A minibinder for the Myb/SANT-like domain-containing protein of Kingdonia uniflora

A tryptophan, set on a helix among other oily side chains, marked the site that concerns us here. It belonged to our target, the Myb/SANT-like domain-containing protein from Kingdonia uniflora, and facing it was a minibinder of 66 residues.

The target sequence, possibly a single domain of the protein: MPPKNKKVRQDPSQDTPKHAKQLNGEMLHTYLALCKRELDTSKDAGSGLSKASWAKIREEYNAKFNITREPKYFSNVWFYQKAKYNAWTWLLRRTRNGFNAETRTFHLPPEEWDALIKINENVSTFRKGGLLHEDLMEAILQTEWLLNMFEVY

The starting binder: MSKEMTEEDKEVAEAAKEAQAILRKIMKVLFKESRKNPERKEELQAILRVLYRAYMELEFILKELQ

A model of the two together, with the target as the first chain:
């Protein structure tokens, strides 16, 4: 299929899943809050957020930060935040060694981190700190799961 | 180890699945009510959070046994 439009050259360092993984706290919070709102109010949420909901999220997010992110960026953020949450809950269930309950962070020797990462590579990010917006992530995934489980569209 | 899943493991897995079925019934009623009744939404979501966590712990157990 020929491309519809000539692709605009993008800086490869700026246009990949890496950037979806590296949202700052305010941007990530805004993203998650928009997702939560759409899950709470949308009647079209199936196994995930509807196409209409994603369009609203993208439009509002881009407007708030005066940026232009393409639809793929938003699906990438969704994928990686779910993966991070799943890894976080796995880690919490696997061990409480070095866990600081006040900050909800793990402080482990390198050899213990190496052993955990060998089993589940996705926990490597938690060497530097806990899961950002843990409660909001849980609320989002809970709601999505309930919608899917009970088909309340 | 000489075995993949003991008879005890099978009993735990069956019980976990049965508990999940009961949890699903309760969560369904509470979730539908929380969406219909804004005054109780916060209360019901707090209860749902506890039940959801219990469900997910059972899911973790089931994955570890398999």
């Amino acid at each position: 299929m020929p491309p519809k439009n000539k692709k605009v050259r993008q800086d490869p360092s700026q246009d990949t899943p890496k950037h979806a993984k590296q949202l700052n706290g305010e941007m990530l919070h805004t993203y998650l809050a928009l997702c939560k709102r759409e899950l709470d109010t949308s009647k079209d949420a199936g196994s995930g957020l509807s196409k209409a909901s994603w369009a609203k999220i993208r439009e509002e997010y881009n407007a708030k930060f005066n940026i232009t992110r393409e639809p793929k960026y938003f699906s990438n953020v969704w994928f990686y935040q779910k993966a991070k949450y799943n890894a976080w809950t796995w880690l919490l269930r696997r061990t409480r060694n070095g866990f600081n309950a006040e900050t909800r962070t793990f402080h482990l020797p390198p050899e213990e981190w190496d052993a955990l990462i060998k089993i589940n590579e996705n926990v490597s990010t938690f060497r530097k700190g806990g899961l950002l917006h843990e409660d909001l992530m849980e609320a989002i995934l809970q709601t999505e799961w309930l919608l899917n489980m009970f088909e309340v569209y | 180890m000489s075995k993949e899943m003991t008879e005890e493991d099978k009993e735990v897995a069956e019980a976990a699945k049965e508990a999940q079925a009961i949890l699903r019934k309760i969560m369904k009623v509470l979730f539908k009510e929380s969406r219909k009744n804004p005054e109780r939404k916060e209360e019901l979501q707090a209860i749902l959070r506890v039940l959801y966590r219990a469900y997910m712990e059972l899911e973790f157990i089931l994955k570890e046994l398999q």

That tryptophan was W145. With the target's L146, L147, M149 and F150 it formed a hydrophobic patch, bordered by polar residues such as Q142, E138 and R93. The binder met this surface with two helices. A script chose the changes, applying each set to the best design so far. All the structures and outcomes were computed, so however believable they sound, they remain unmeasured predictions.

Design 1. We begin with F31->A, Q45->V, R49->Y and R53->L. On the binder's first helix, F31 had rested against target L146, L147 and F150. On the second, Q45 and R49 had grazed the polar border, and R53 had formed a salt bridge with target E138. Predicted binding under these changes was severely impaired. No reliable placement on the target emerged. Losing both an aromatic contact and a charge pair may have been responsible, but no single change could be blamed.

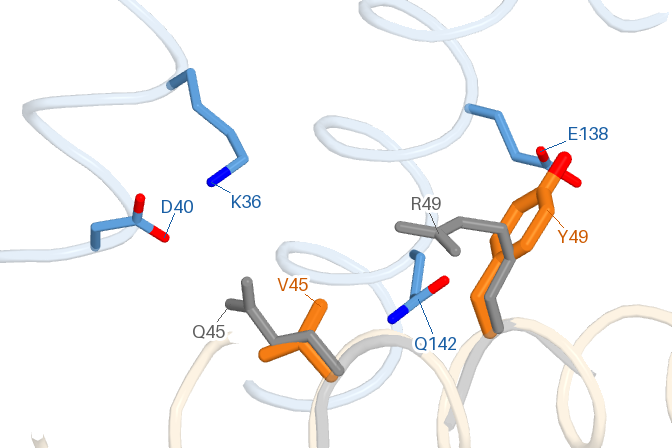
R49->Y and Q45->V laid onto the earlier pose, with old side chains in gray, new ones in orange, and target K36, D40, E138 and Q142 in blue. Here and below, any dashes link polar atoms that lie close in one sampled model; a bond that most other predictions lack is treated as absent in the text.

Design 2. One change was made to the second helix, Y52->S, where the tyrosine had touched target Q142 and W145. The predicted outcome was an improvement, and this became the best design so far. Serine kept only the Q142 contact, but binder Q45 gained hydrogen bonds to target K36 and D40, and binder Y55 reached target M149. Perhaps the smaller side chain let the helices settle differently.

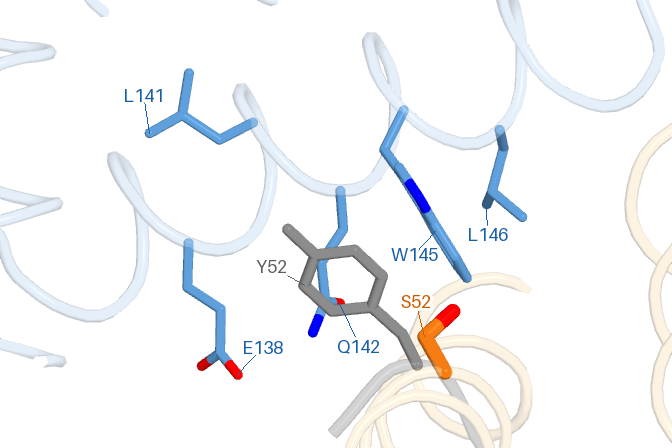
Y52->S beside target Q142, W145 and L146.

Design 3. Next came R24->Q, R35->K, S52->D and Y55->I. Binder R24 had lain against target M149 and F150, and R35 had hydrogen-bonded to the target backbone at L39 and S42. Binder S52 had touched target Q142, and Y55 target W145 and M149. The set was a large predicted loss for binding. The model gave no trustworthy complex, so reduced coverage of the hydrophobic patch was only a possible explanation.

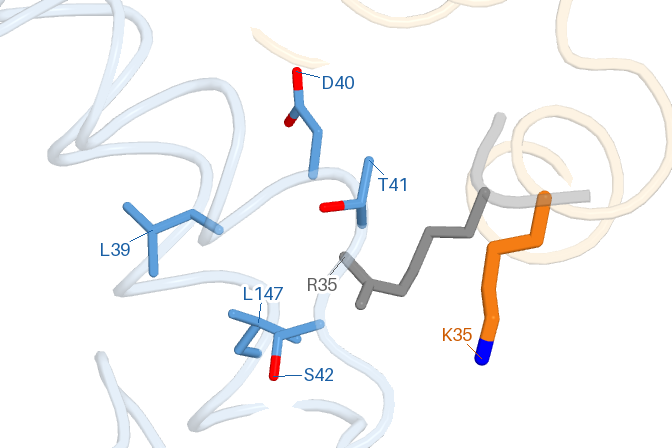
R35->K laid onto the earlier pose, near target L39, S42 and L147.

Design 4. E57->D shortened a second-helix side chain that had formed a salt bridge with target R93. Relative to the best design so far, this made a far poorer binder in the prediction. Aspartate kept the bridge, while binder R35 and Q45 lost hydrogen bonds to target L39, K36 and D40. The shorter reach may have shifted the binder, but the local contact did not explain so large a drop.

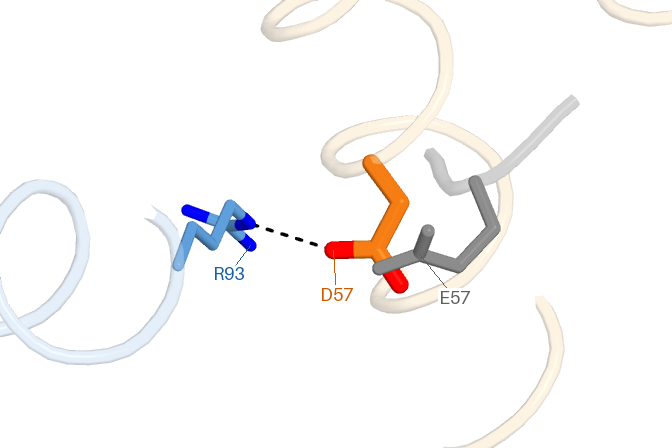
E57->D opposite target R93.

Design 5. Now consider R24->F, Q45->H, R53->Y and Y55->W. Binder R24 and Y55 had leaned on the hydrophobic patch, Q45 had hydrogen-bonded to target K36 and D40, and R53 had paired with target E138. Computed binding was greatly impaired, and there was no dependable pose to inspect. The bulky rings may have crowded the interface while displacing polar interactions.

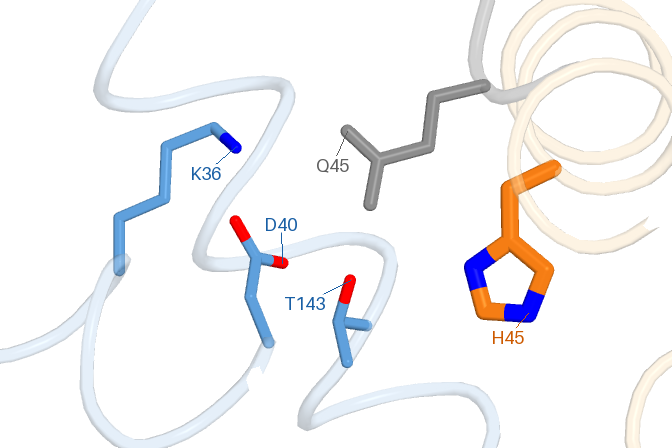
Q45->H with target K36, D40 and T143.

Design 6. Four changes were made to the second helix: Q45->T, R49->T, S52->Y and E57->D. Binder Q45 had bonded to target K36 and D40, R49 and S52 had touched target Q142, and E57 had paired with target R93. The outcome for modelled binding was an improvement, and all four were carried forward. Binder T45 only brushed target Q142, but T49 hydrogen-bonded to it, Y52 regained target W145, and D57 kept its bridge. Further along, binder F60 met target W90, and binder E64 paired with target R94. Notice that two of these changes had looked unfavorable in isolation, which suggests that their value depended on their neighbors.

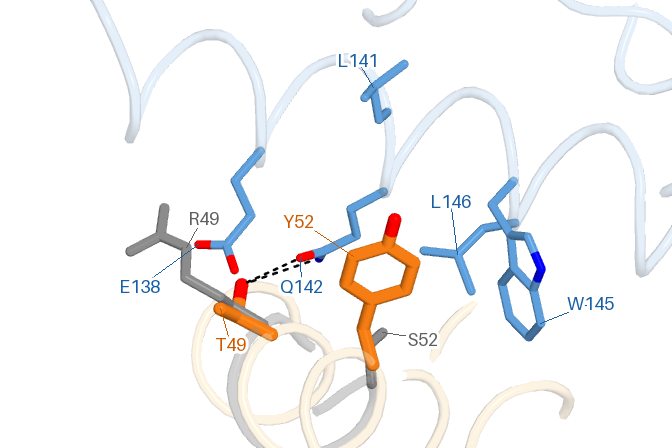
S52->Y and R49->T facing target E138, Q142 and W145.

Design 7. On the first helix came M27->Y and K28->M. The methionine had nestled against target W145, L146 and F150, and the lysine against F150. The pair was roughly binding-neutral in the prediction and was not kept. Binder Y27 hydrogen-bonded to target Q142 and exchanged F150 for M149, while M28 touched both of those target residues. Contacts lost by binder F31 and R35 may have offset these additions.

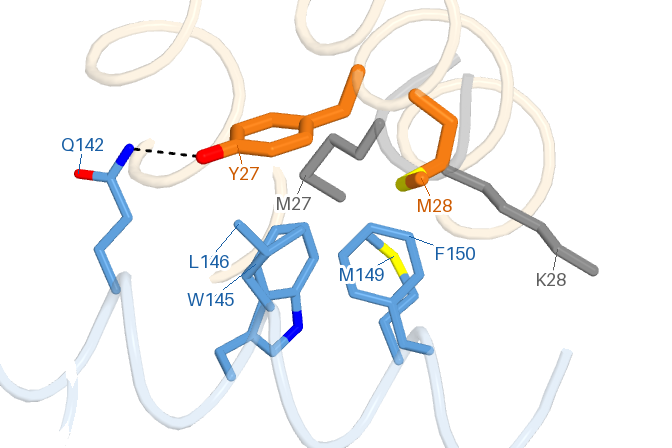
M27->Y and K28->M alongside target Q142, W145, M149 and F150.

Design 8. F31->G replaced the ring that had sat against target L146, L147 and F150. Compared with the best design so far, it gave a much poorer predicted binder. Glycine scarcely reached target F150, and binder R35 lost its hydrogen bond to target S42. The likely cost was uncovered hydrophobic surface, though glycine also tends to destabilize helices.

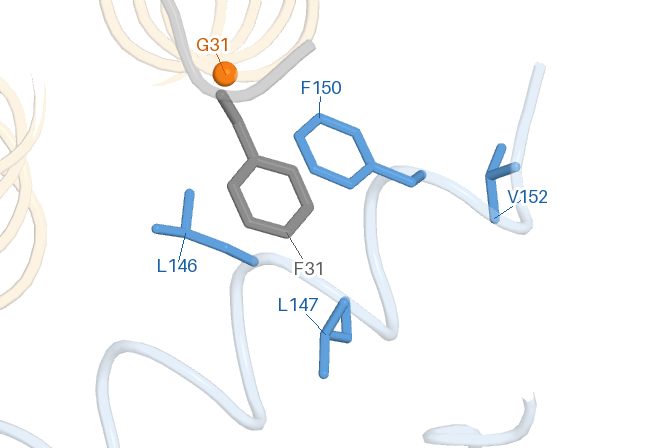
F31->G next to target L146, L147 and F150.

Design 9. Y52->Q revisited the tyrosine lying against target Q142 and W145. Expected binding under this change was impaired. Glutamine retained the contact with W145 but lost Q142. The ring probably fitted this version of the interface better, although the earlier result with serine argued against a general need for it.

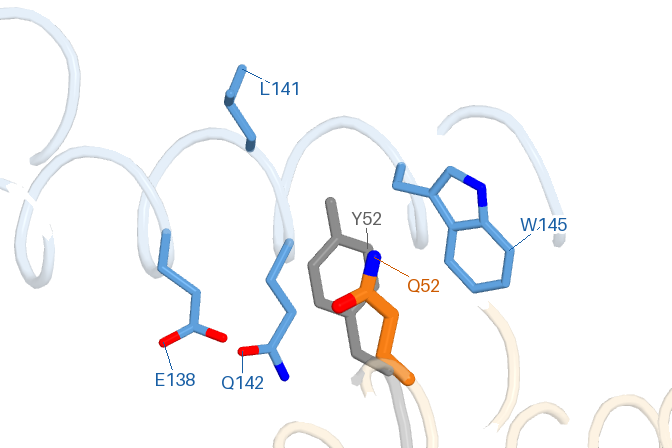
Y52->Q near target L141, Q142 and W145.

Design 10. Two changes were made to the second helix, T45->Y and M56->V. The threonine had just grazed target Q142, and the methionine had pressed against target W145. The computed outcome was a decline in binding. Binder Y45 reached target L146, but V56 left W145 and only skimmed target R93. Short, branched valine may have given up more than tyrosine added, though neither was tested alone.

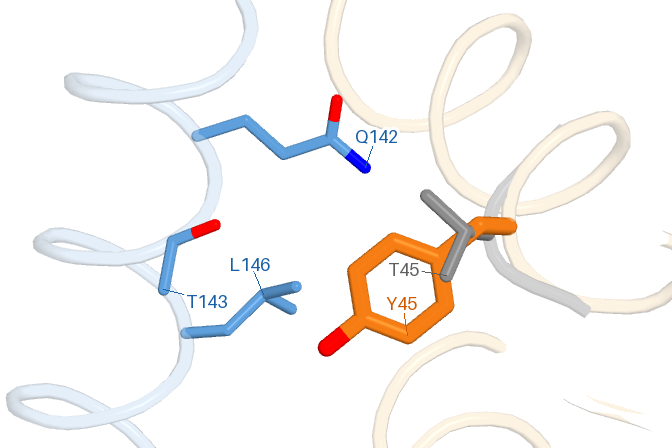
T45->Y with target Q142, T143 and L146.

Design 11. K28->V and D57->N altered one residue on each helix. The lysine had lain along target F150, and the aspartate had paired with target R93. Together they were a predicted loss for binding. Valine found no lasting contact, and asparagine held R93 through a hydrogen bond in place of the salt bridge. The shorter reach, the missing charge or both could have mattered.

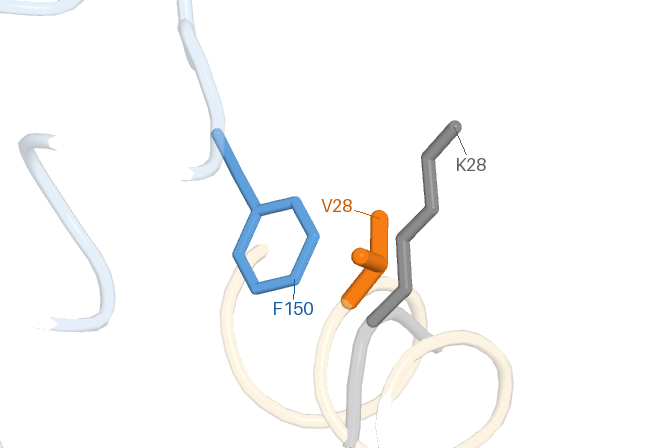
K28->V beside target F150.

Design 12. A46->K put a charge at a second-helix position that had made no consistent contact with the target. Relative to the best design so far, it made an approximately equivalent binder in the model, and alanine stayed. Lysine found no steady partner either, presumably because this position lay outside the interface.

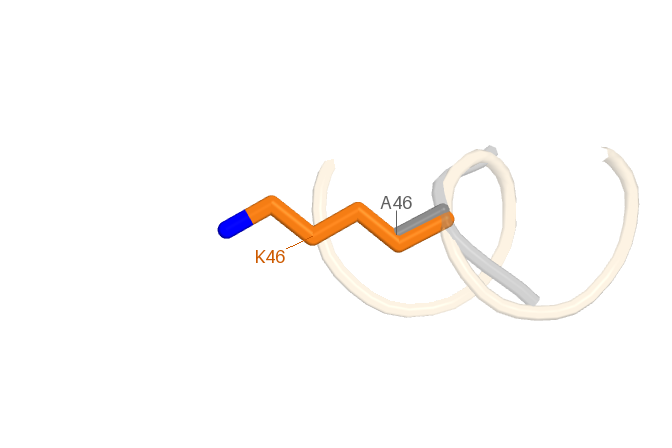
A46->K, with no target residue near enough to be drawn.

Design 13. M27->E replaced the first-helix methionine that had touched target W145, L146 and F150. Predicted binding was sharply impaired. Glutamate still lay against target W145 and reached M149, but it lost L146 and F150. Since tyrosine had been tolerated here alongside K28->M, the likely trouble was a negative charge drawn out of water into oily surroundings.

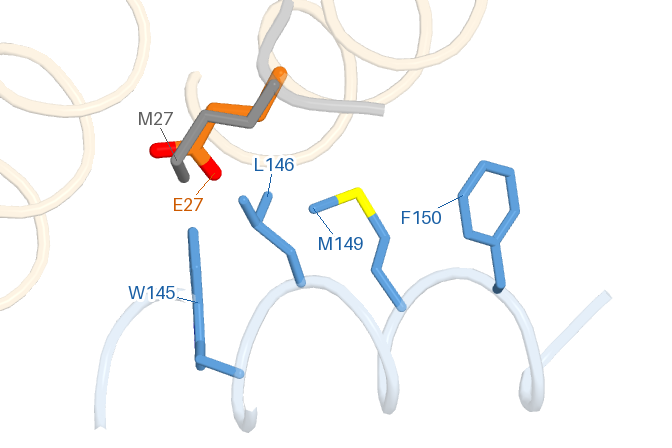
M27->E among target W145, L146, M149 and F150.

Design 14. The second helix received T49->Q, R53->N, Y55->M and D57->R. The old residues had engaged target Q142, E138, W145 and R93, respectively. The outcome for computed binding was a steep decline, with no convincing arrangement of the two chains. The set removed the binder's half of two salt bridges and may have put like charges together at target R93, but those effects could not be separated.

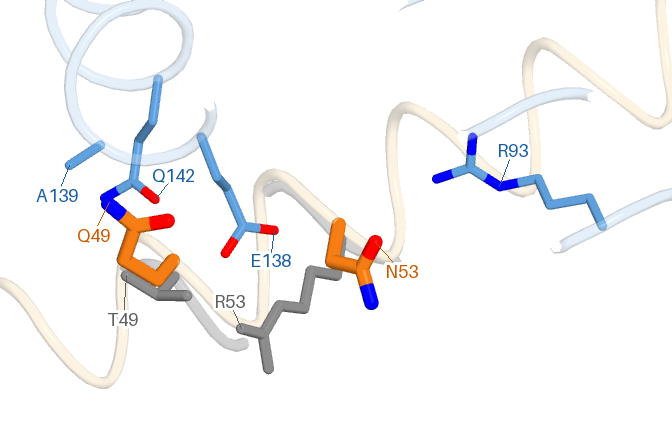
R53->N and T49->Q laid onto the earlier pose, near target R93, E138 and Q142.

Design 15. Then came R35->V, T45->Y, Y52->L and Y55->V. Binder R35 had bonded to the backbone of target S42, T45 had brushed target Q142, and both tyrosines had leaned on target W145. The combination was a heavy predicted loss for binding. The binder could not be placed with any certainty. Removing both rings from beside the tryptophan was one plausible cause.

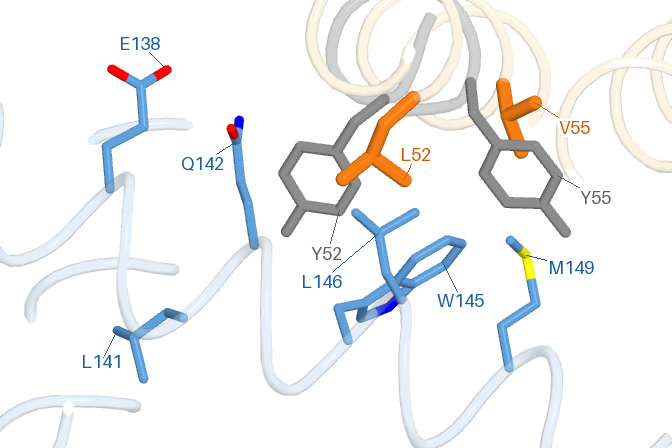
Y52->L and Y55->V around target Q142, W145 and M149.

Design 16. The first helix received K25->P and F31->Y. The lysine had made no steady target contact, while the phenylalanine had covered target L146, L147 and F150. Relative to the best design so far, the pair made a better predicted binder, and both were kept. Binder Y31 gave up target L147, retained L146 and F150, and hydrogen-bonded to E151 in a target loop. Binder K32 and R35 formed salt bridges with that same glutamate, and K32 also bonded to the backbone of target F150. This polar network probably helped, but proline can bend a helix, so the credit could not go to tyrosine alone.

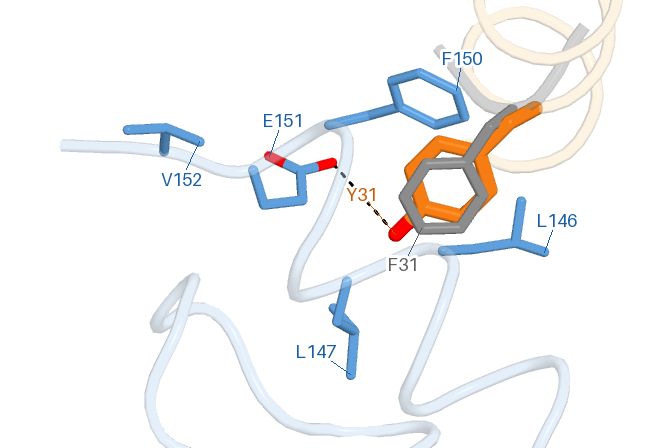
F31->Y beside target L146, F150 and E151.

Design 16 was the best overall, with a confidently modelled interface and far better predicted binding than the start. It carried K25->P, F31->Y, Q45->T, R49->T and E57->D.

Its sequence: MSKEMTEEDKEVAEAAKEAQAILRPIMKVLYKESRKNPERKEELTAILTVLYRAYMDLEFILKELQ

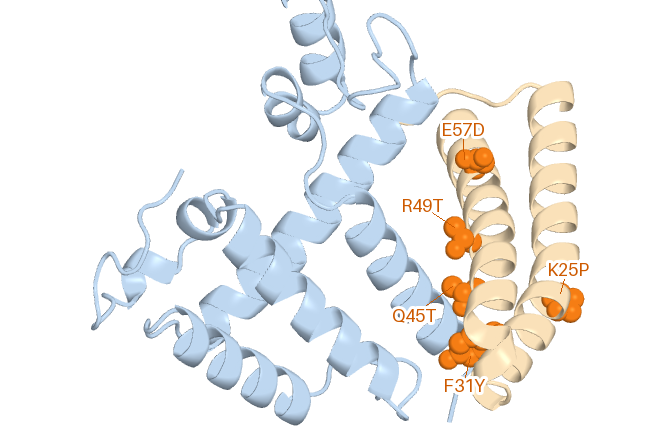
The whole final complex, with the target in pale blue, the binder in pale orange, and side chains that differ from the start as orange spheres.

So what did this target want from a binder? The predictions favored generous cover for its W145, L146 and F150. That meant a large uncharged side chain at binder position 27 and an aromatic ring at 31, supported by a long side chain at 28, tyrosine at 55 and methionine at 56. At binder position 52, the preference for tyrosine depended on the surrounding sequence.

Around that core, the favored design supplied polar partners: T49 for target Q142, R53 for target E138, acids at 57 and 64 for target R93 and R94, and Y31, K32 and R35 for target E151. Binder F60 added a ring against target W90 and R93. The predictions most clearly disfavored an acid at binder position 27 and removal of the side chain at 31, and they also went against every combination that gave up the salt bridge at 53 or 57 or the tyrosine at 55.